# Stepwise mutation of a minibinder against a DUF739 family protein

Target, a DUF739 family protein (possibly a single domain of it): MSFDYSKLLGRIIEKYGSQQEFAKAMSLSEKILSEKLNSKAYWKQKDIDKAVELLDIDREKIGIYFFNKKVQKV

Starting binder: SEEAERDQAEFERAARRAREEGTAEALLELALVLIRMRDRFIERFSRRTGISEDEIYENPPLSASDEEGLAIERNDEEAWRVLQEREEAARRR

Modelled complex:
């Protein structure tokens, strides 16, 4: 299932200004981060935990940021 | 497999609790269970195929022919429904 990371991307831009800066903070390449944000790669539990901490996301909102379903047309 | 059945039971309990309780703790537990189940599925898939776990994370098996992969997809959809219902309820307050 593909997830919609639009809210997560918005939070990344708000806190870090760019995907590039957030990738540095996560110790991920920009390519890998982009693939995760486009549902082409899975998020490891350790990467989710780190992202939540770096972005100051309430733990109760993990589902909203990482398990939001992509809208399917038709 | 017995491992997959145990994971499924854990998911079903967490999903039921999240629907019935709707607390921040229950919703967090559901999300964490999904993450753990995905990690465990990838480990088992790696053992079955010889493909490294890192490669599977970066190139998820998109085929619907794997029975465990199908179960993961069904669980993801159920969890999304539960989380969406809770977000909508909070917005109505």
């Amino acid at each position: 299932m593909s997830f919609d990371y639009s809210k997560l991307l918005g939070r990344i831009i708000e806190k870090y200004g760019s995907q590039q800066e957030f990738a540095k903070a996560m110790s991920l390449s920009e390519k890998i981060l982009s693939e995760k944000l486009n549902s082409k790669a899975y998020w490891k539990q350790k990467d989710i935990d780190k992202a939540v901490e770096l972005l100051d996301i309430d733990r109760e909102k993990i589902g909203i940021y990482f398990f939001n379903k992509k809208v399917q047309k038709v | 497999s017995e491992e997959a059945e145990r994971d499924q039971a854990e998911f079903e309990r967490a999903a039921r609790r999240a629907r019935e309780e709707g607390t921040a703790e229950a919703l967090l537990e559901l999300a964490l269970v999904l993450i753990r189940m995905r990690d465990r599925f990838i480990e088992r898939f790696s053992r079955r195929t010889g493909i490294s776990e890192d490669e599977i994370y970066e190139n998820p098996p998109l085929s619907a022919s794997d029975e465990e992969g199908l179960a993961i997809e069904r669980n993801d959809e159920e969890a999304w429904r539960v989380l969406q219902e809770r977000e909508e309820a909070a917005r109505r307050r």

All structures and outcomes below were computed, and none was measured in an experiment.

## Step 1. Arg36 to Glu, Asp76 to Gln

The starting binder served as the template, meaning the best design so far. It had no reliable placement on the target, so its Arg36 (helix 2) and Asp76 (helix 4) had no assignable partners. With the first reversed in charge and the second neutralised, binding was predicted to worsen. The variant also lacked a defined position, and the template was kept.

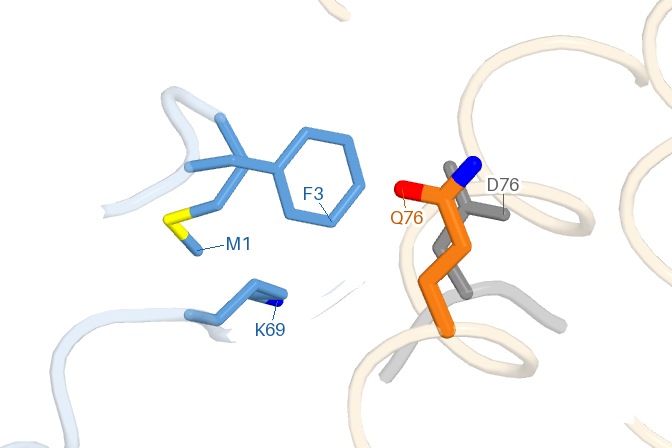
Asp76 to Gln with target Met1, Phe3 and Lys69; in close-ups the old side chain is gray, the new one orange and target residues blue. Throughout, dashed lines are the polar contacts of just the one model drawn; the discussion ignores those that don't recur across predictions.

## Step 2. Leu34 to Phe, Asp54 to His, Pro61 to Gly

These mutations fell in binder helix 2, helix 3 and the following loop, none with established contacts. With them in place, the binder was expected to bind less well. Docking remained uncertain. Glycine may have loosened the loop, but its effect was not isolated.

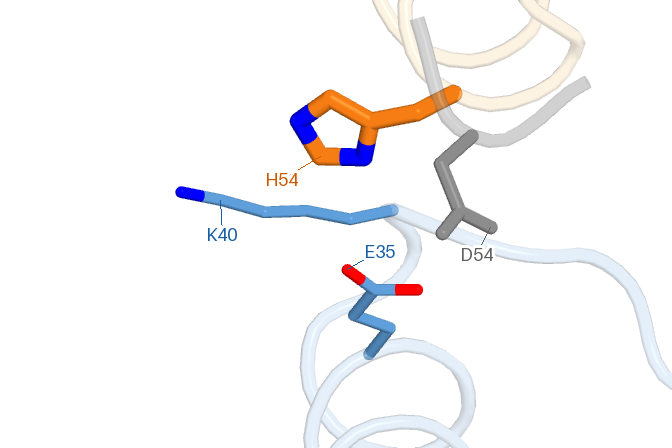
Asp54 to His with target Glu35 and Lys40, the old binder superposed on the new pose.

## Step 3. Leu34 to Phe, Asp54 to Asn

The aromatic mutation returned, now with an amide replacing binder Asp54 and with Pro61 intact. Neither original residue had a known partner. Predicted binding strength was lower than for the template, again without a settled complex. Loss of the proline was therefore not required for a decline.

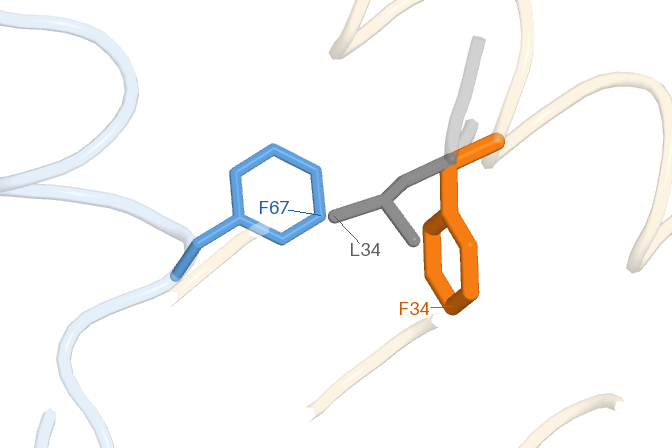
Leu34 to Phe beside target Phe67.

## Step 4. Ile35 to Val, Ile42 to Leu, Glu77 to Phe

Two conservative mutations in binder helix 2 accompanied an acid-to-aromatic exchange in helix 4, all at sites without defined contacts. Computed binding worsened. The variant could not be placed reliably, so no interaction could be blamed.

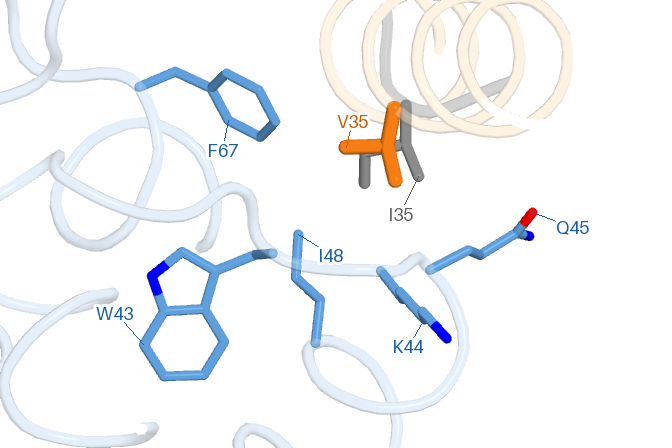
Ile35 to Val with target Trp43, Lys44, Gln45, Ile48 and Phe67.

## Step 5. Tyr57 to Trp, Pro61 to Ile, Leu83 to Ser

This step enlarged an aromatic in binder helix 3, replaced a loop proline and put a small polar residue in helix 4. The original residues' partners were unknown. The binder was predicted to hold the target less well, and no dependable interface emerged.

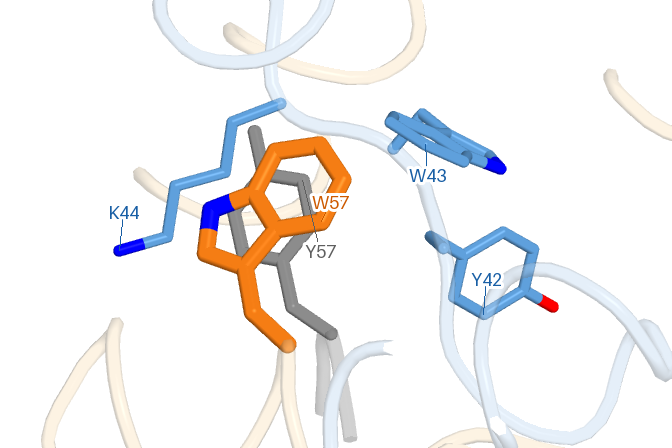
Tyr57 to Trp with target Tyr42, Trp43 and Lys44.

## Step 6. Ile35 to Glu, Asn59 to Gln, Glu77 to Arg

Binder helix 2 gained a charge, a loop amide was lengthened and a charge in helix 4 was reversed, all at positions lacking assigned partners. Modelled binding strength fell below the template's. The binding mode stayed unresolved, leaving the cause open.

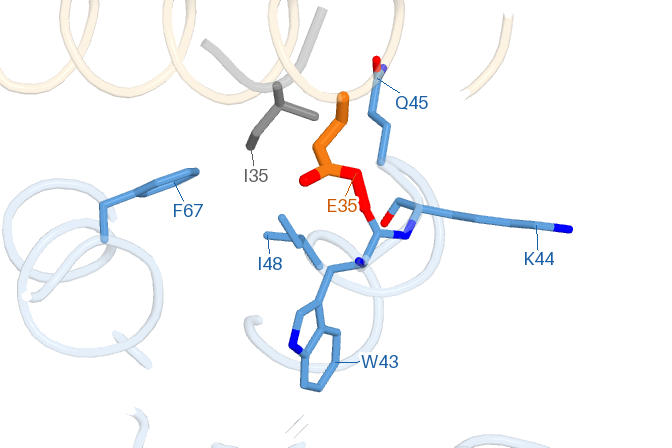
Ile35 to Glu with target Trp43, Lys44, Gln45, Ile48 and Phe67.

## Step 7. Arg36 to Glu, Ile42 to His

The charge reversal of step 1 was paired with a polar ring in the same binder helix, where neither old residue had known contacts. The predicted consequence was weaker binding. The variant found no stable placement that might explain this.

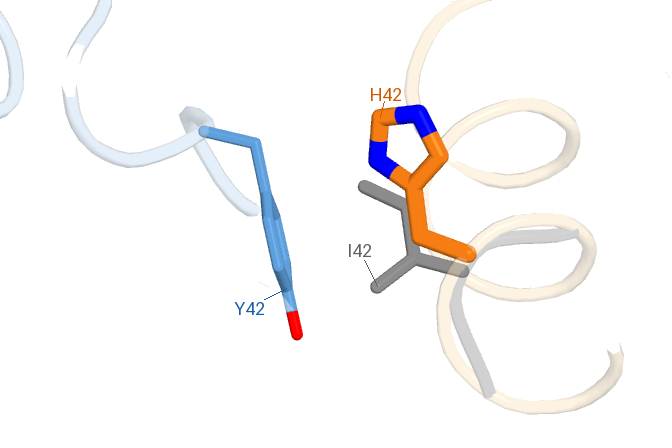
Ile42 to His beside target Tyr42, the old binder superposed on the new pose.

## Step 8. Arg38 to Gln, Leu83 to Gln

Glutamine replaced a basic residue in binder helix 2 and a hydrophobic one in helix 4, neither with an identifiable partner. With both in place, the binder was expected to bind worse. Its position on the target remained undetermined.

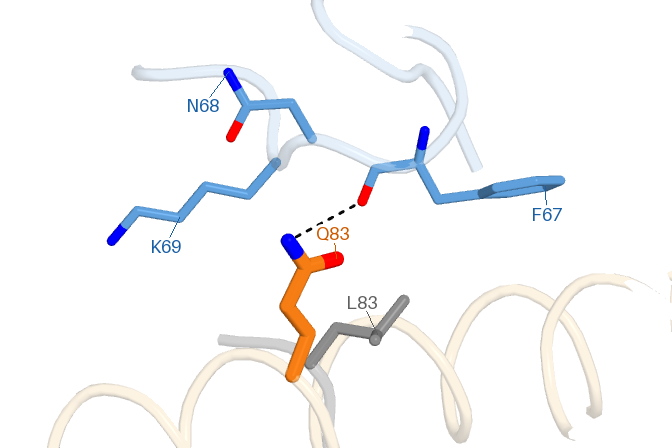
Leu83 to Gln with target Phe67, Asn68 and Lys69, the old binder superposed on the new pose.

## Step 9. Pro60 to Ala, Glu87 to Lys

Binder Pro60, in the loop after helix 3, and Glu87, in helix 4, had no defined contacts. Predicted binding strength for the variant was lower than for the template. No credible complex formed, and the starting binder remained the template.

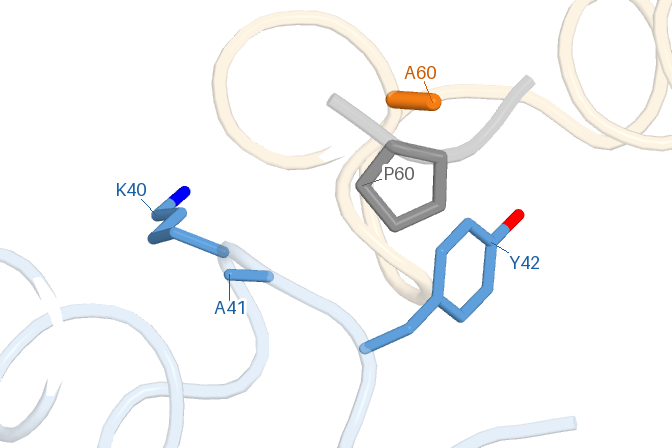
Pro60 to Ala with target Lys40, Ala41 and Tyr42.

## Step 10. Ala31 to Phe, Pro60 to Lys

Larger side chains replaced binder Ala31 in helix 2 and Pro60 in the loop, both without known partners. Predicted binding improved greatly, and the variant became the template.

A well-defined complex now appeared. Binder Phe31 rested against target Phe3 and Phe67. Binder Lys60 lay along target Lys40, Ala41 and Tyr42 and hydrogen-bonded to the backbone of Ser39. An aromatic cluster and a long side chain reaching a target loop plausibly supplied separate anchors, although their contributions could not be separated.

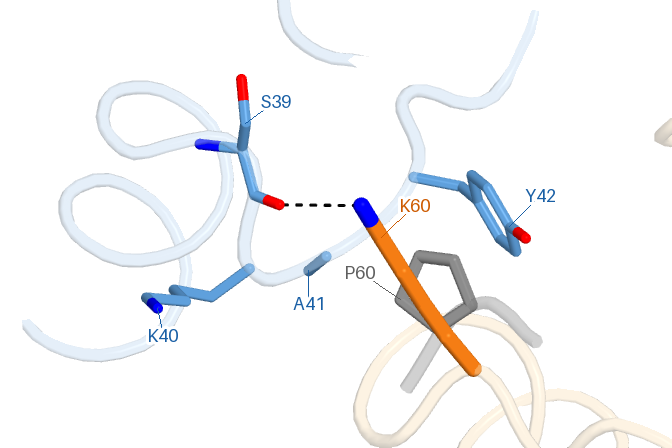
Pro60 to Lys with target Ser39, Lys40, Ala41 and Tyr42.

## Step 11. Leu32 to Asp, Trp80 to Glu

Binder Leu32 (helix 2) contacted target Phe67, and binder Trp80 (helix 4) covered target Met1, Phe3 and Lys69. With acids at both sites, the binder was expected to bind far worse. The defined complex disappeared. Carboxylates are costly to bury and probably could not replace nonpolar surface against these largely hydrophobic partners. The template was retained.

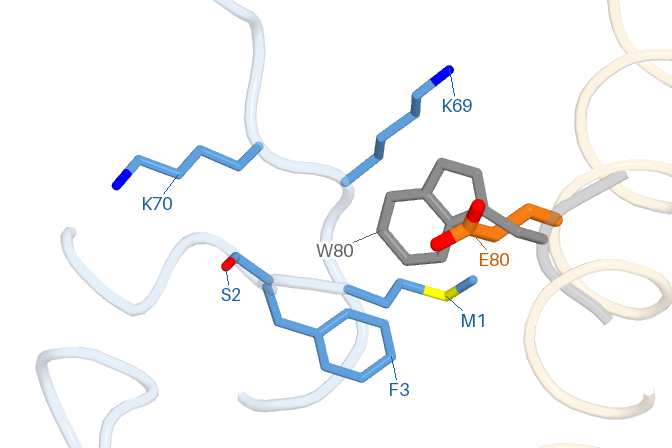
Trp80 to Glu with target Met1, Phe3 and Lys69, the variant superposed on the earlier design's pose.

## Step 12. Ile35 to Phe, Glu77 to Trp

Binder Ile35 sat against target Gln45, Ile48 and Phe67, whereas binder Glu77 only grazed target Met1. Computed binding strength for the doubly aromatic variant was far below the template's.

Phe35 kept its partners and added target Ile62, and Trp77 met target Met1 and Lys69. The binder shifted, gaining contacts through its Ala24, Phe31 and Leu34. However, its Glu25 lost a salt bridge to target Arg59, and its Leu28 left target Ile62 and Phe67. The added bulk may have fitted poorly despite the new contacts.

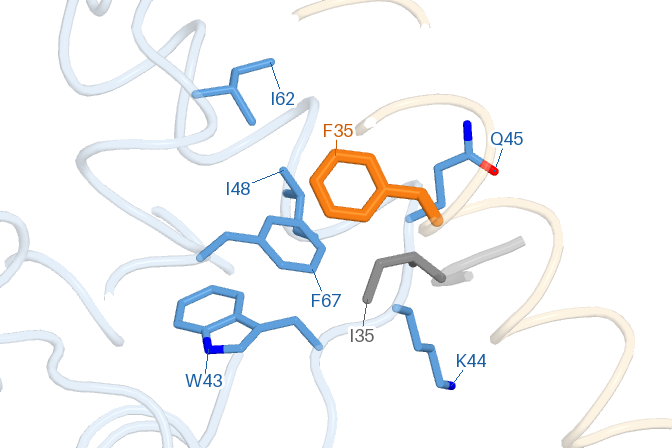
Ile35 to Phe with target Gln45, Ile48, Ile62 and Phe67.

## Step 13. Leu28 to Ile, Phe31 to Gln, Trp80 to Met

Binder Leu28 touched target Arg59, Ile62 and Phe67. Binder Phe31 touched target Phe3 and Phe67, and binder Trp80 touched target Met1, Phe3 and Lys69. Binding was predicted to hold roughly level, and the template was kept.

Ile28 now met target Glu60 and Gly63, Gln31 retained target Phe67, and Met80 retained target Phe3 and Lys69. Salt bridges from binder Glu25 and Glu29 to target Arg59 were lost. Those bridges and both aromatic rings thus seemed dispensable in this combination, perhaps because uncharged replacements still covered the target's phenylalanines.

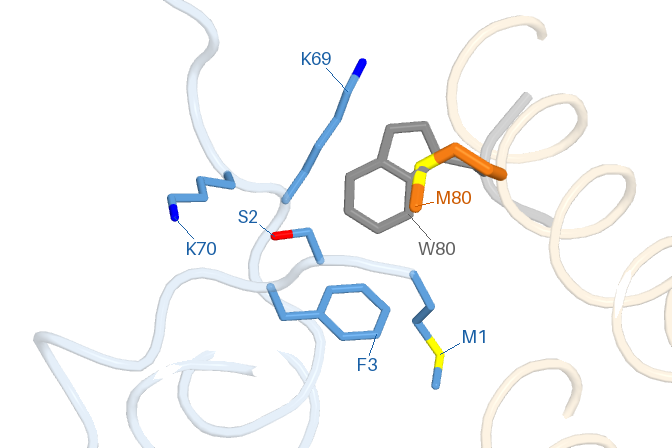
Trp80 to Met with target Met1, Phe3 and Lys69.

## Step 14. Arg36 to Glu, Ile56 to Val

Binder Arg36 leaned on target Gln45, and binder Ile56 (helix 3) brushed target Tyr42. With these mutations, the binder was expected to bind worse, and neither was carried forward.

Glu36 scarcely reached target Gln45, while Val56 remained marginal. The binder shifted with the same wider gains and losses as in step 12. All three variants containing Glu36 had fared worse, suggesting that an acid suited this site poorly, although it was never tested alone.

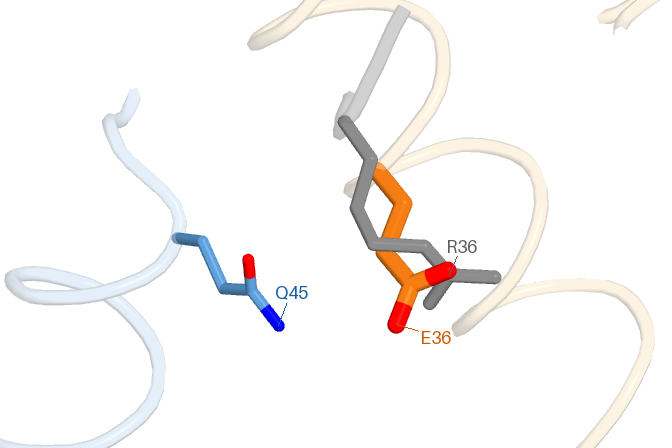
Arg36 to Glu beside target Gln45.

## Step 15. Glu58 to His, Glu77 to Tyr

Binder Glu58 (helix 3) lay against target Ile32, and binder Glu77 was just within reach of target Met1. Predicted binding strength was far lower than for the template, which was kept. The variant lost its defined placement, a change these modest contacts did not explain. Removing acids near the target's lysines may have contributed.

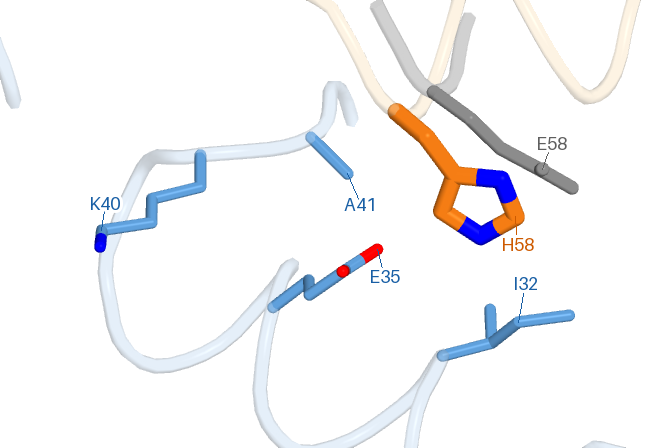
Glu58 to His with target Ile32, Glu35, Lys40 and Ala41.

## Step 16. Arg38 to Gln, Tyr57 to Gln, Asp76 to Gln

Binder Arg38 contacted target Tyr42. Binder Tyr57 lay against target Tyr42 and Lys44, sharing a main-chain hydrogen bond with Tyr42, and binder Asp76 touched target Met1. Predicted binding improved, and this variant became the template.

Each glutamine kept the earlier contacts. Gln38 added a hydrogen bond to the backbone of target Trp43, Gln57 added one to target Asp47, and Gln76 extended to target Phe3 and Phe67. Neutral amides plausibly suited these mixed polar and aromatic surfaces.

The binder also shifted, bringing its Phe31, Asp39 and Ile42 against target Gly63, Lys44 and Tyr42, respectively. Its Glu25 and Leu28 lost the same contacts as in steps 12 and 14, so those losses alone were unlikely to explain the earlier declines.

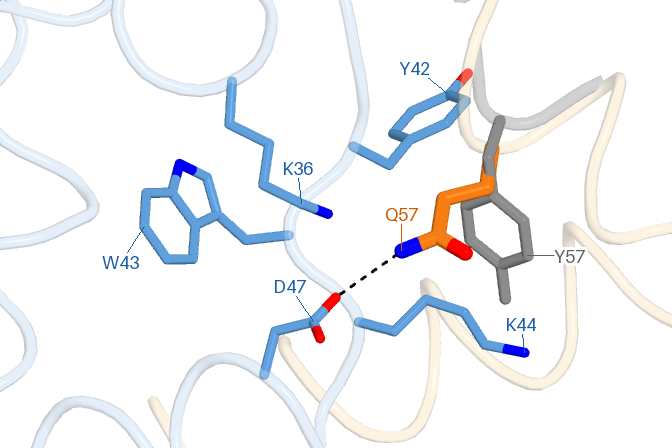
Tyr57 to Gln with target Lys36, Tyr42, Trp43, Lys44 and Asp47.

## Step 17. Phe31 to Leu, Asp39 to Glu, Gln76 to Tyr

Binder Phe31 contacted target Gly63 and Phe67, and binder Gln76 contacted target Met1, Phe3 and Phe67. Binder Asp39 (helix 2) nestled against target Lys44 and Gln45, hydrogen-bonding to the latter's backbone. With all three replaced, the binder was expected to bind far worse, and the template stood.

Leu31 lost target Gly63, Glu39 kept only the hydrogen bond, and Tyr76 gained no partners. Target Lys44 exchanged its salt bridge with binder Glu53 for one with Asp54 and parted from binder Ile42. Binder Gln57 lost its bond to target Asp47. The longer acid may have disturbed this network, but no mutation was isolated.

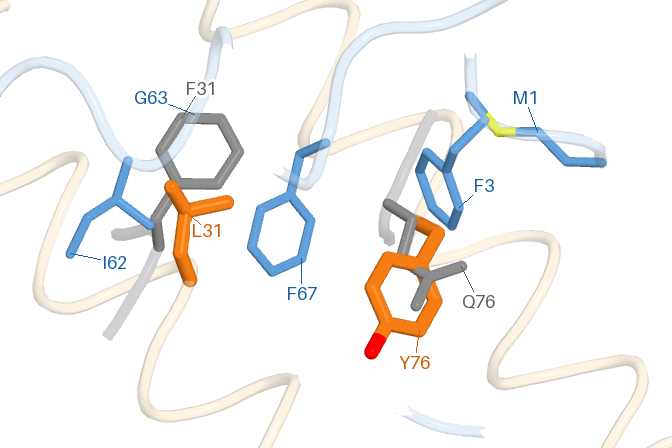
Gln76 to Tyr and Phe31 to Leu with target Met1, Phe3, Ile62, Gly63 and Phe67.

## Step 18. Pro61 to Ala, Leu83 to Gln, Glu87 to Leu

Binder Leu83 rested on target Gly63 and Ile64, while binder Pro61 and Glu87 only skimmed target Lys40 and Ile64, respectively. Modelled binding strength was higher than for the template, and all three mutations were adopted.

Gln83 preserved the packing and hydrogen-bonded to the backbone of target Gly63 and Ile64. Ala61 and Leu87 made no persistent contacts. Binder Lys60 gained packing and a hydrogen bond with target Ser39, perhaps because the loop was freer. Binder Gln57 switched its bond from target Asp47 to Lys36, and binder Gln76 and Trp80 left target Phe67.

Gln38 and Gln83 had fared worse together in step 8, suggesting that their value depended on an already anchored binder.

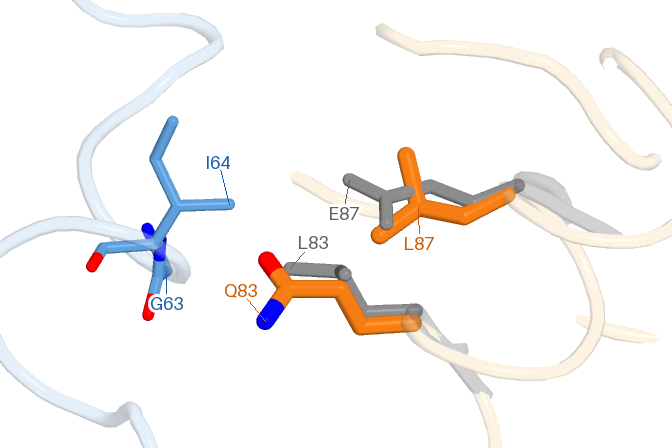
Leu83 to Gln and Glu87 to Leu with target Gly63 and Ile64.

## The final design

The best design combined the mutations of steps 10, 16 and 18. It had a confidently modelled interface and was predicted to bind far better than the starting binder.

Final sequence: SEEAERDQAEFERAARRAREEGTAEALLELFLVLIRMQDRFIERFSRRTGISEDEIQENKALSASDEEGLAIERNQEEAWRVQQERLEAARRR

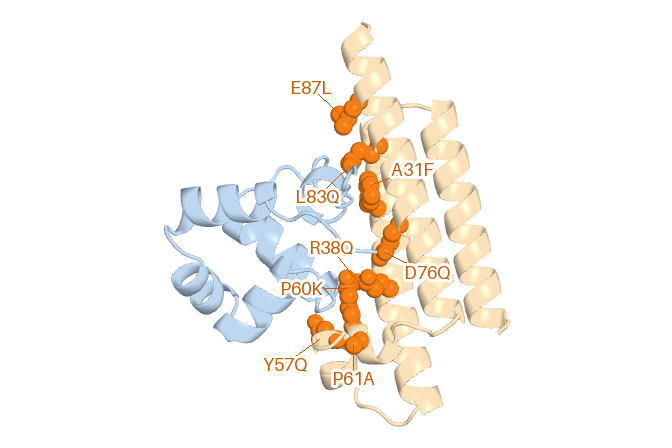
The final complex, with the target pale blue, the binder pale orange and side chains differing from the start as orange spheres.

## What the predictions favored

The predictions favored nonpolar cover for target Phe67 and Ile48, supplied by binder Phe31, Leu34 and Ile35. Binder Trp80 ended against target Asn68, Lys69 and Val71. Gln31 and Met80 were tolerated in one combination, so aromatic rings were not strictly required.

Along target Ser39 to Gln45, they favored side chains that both packed and hydrogen-bonded: binder Gln38, Asp39, Gln57 and Lys60. Glutamine also suited binder position 83, against the backbone of target Gly63 and Ile64, and position 76, beside target Phe3. Binder Glu53 and Glu77 formed salt bridges with target Lys44 and Lys69, respectively, although binder Arg81 left a like charge near Lys69.

The predictions disfavored acids at binder positions 32, 36 and 80, and every tested replacement of Ile35 or Glu77, including the aromatics. Because mutations always came in groups, these preferences were inferences from combinations.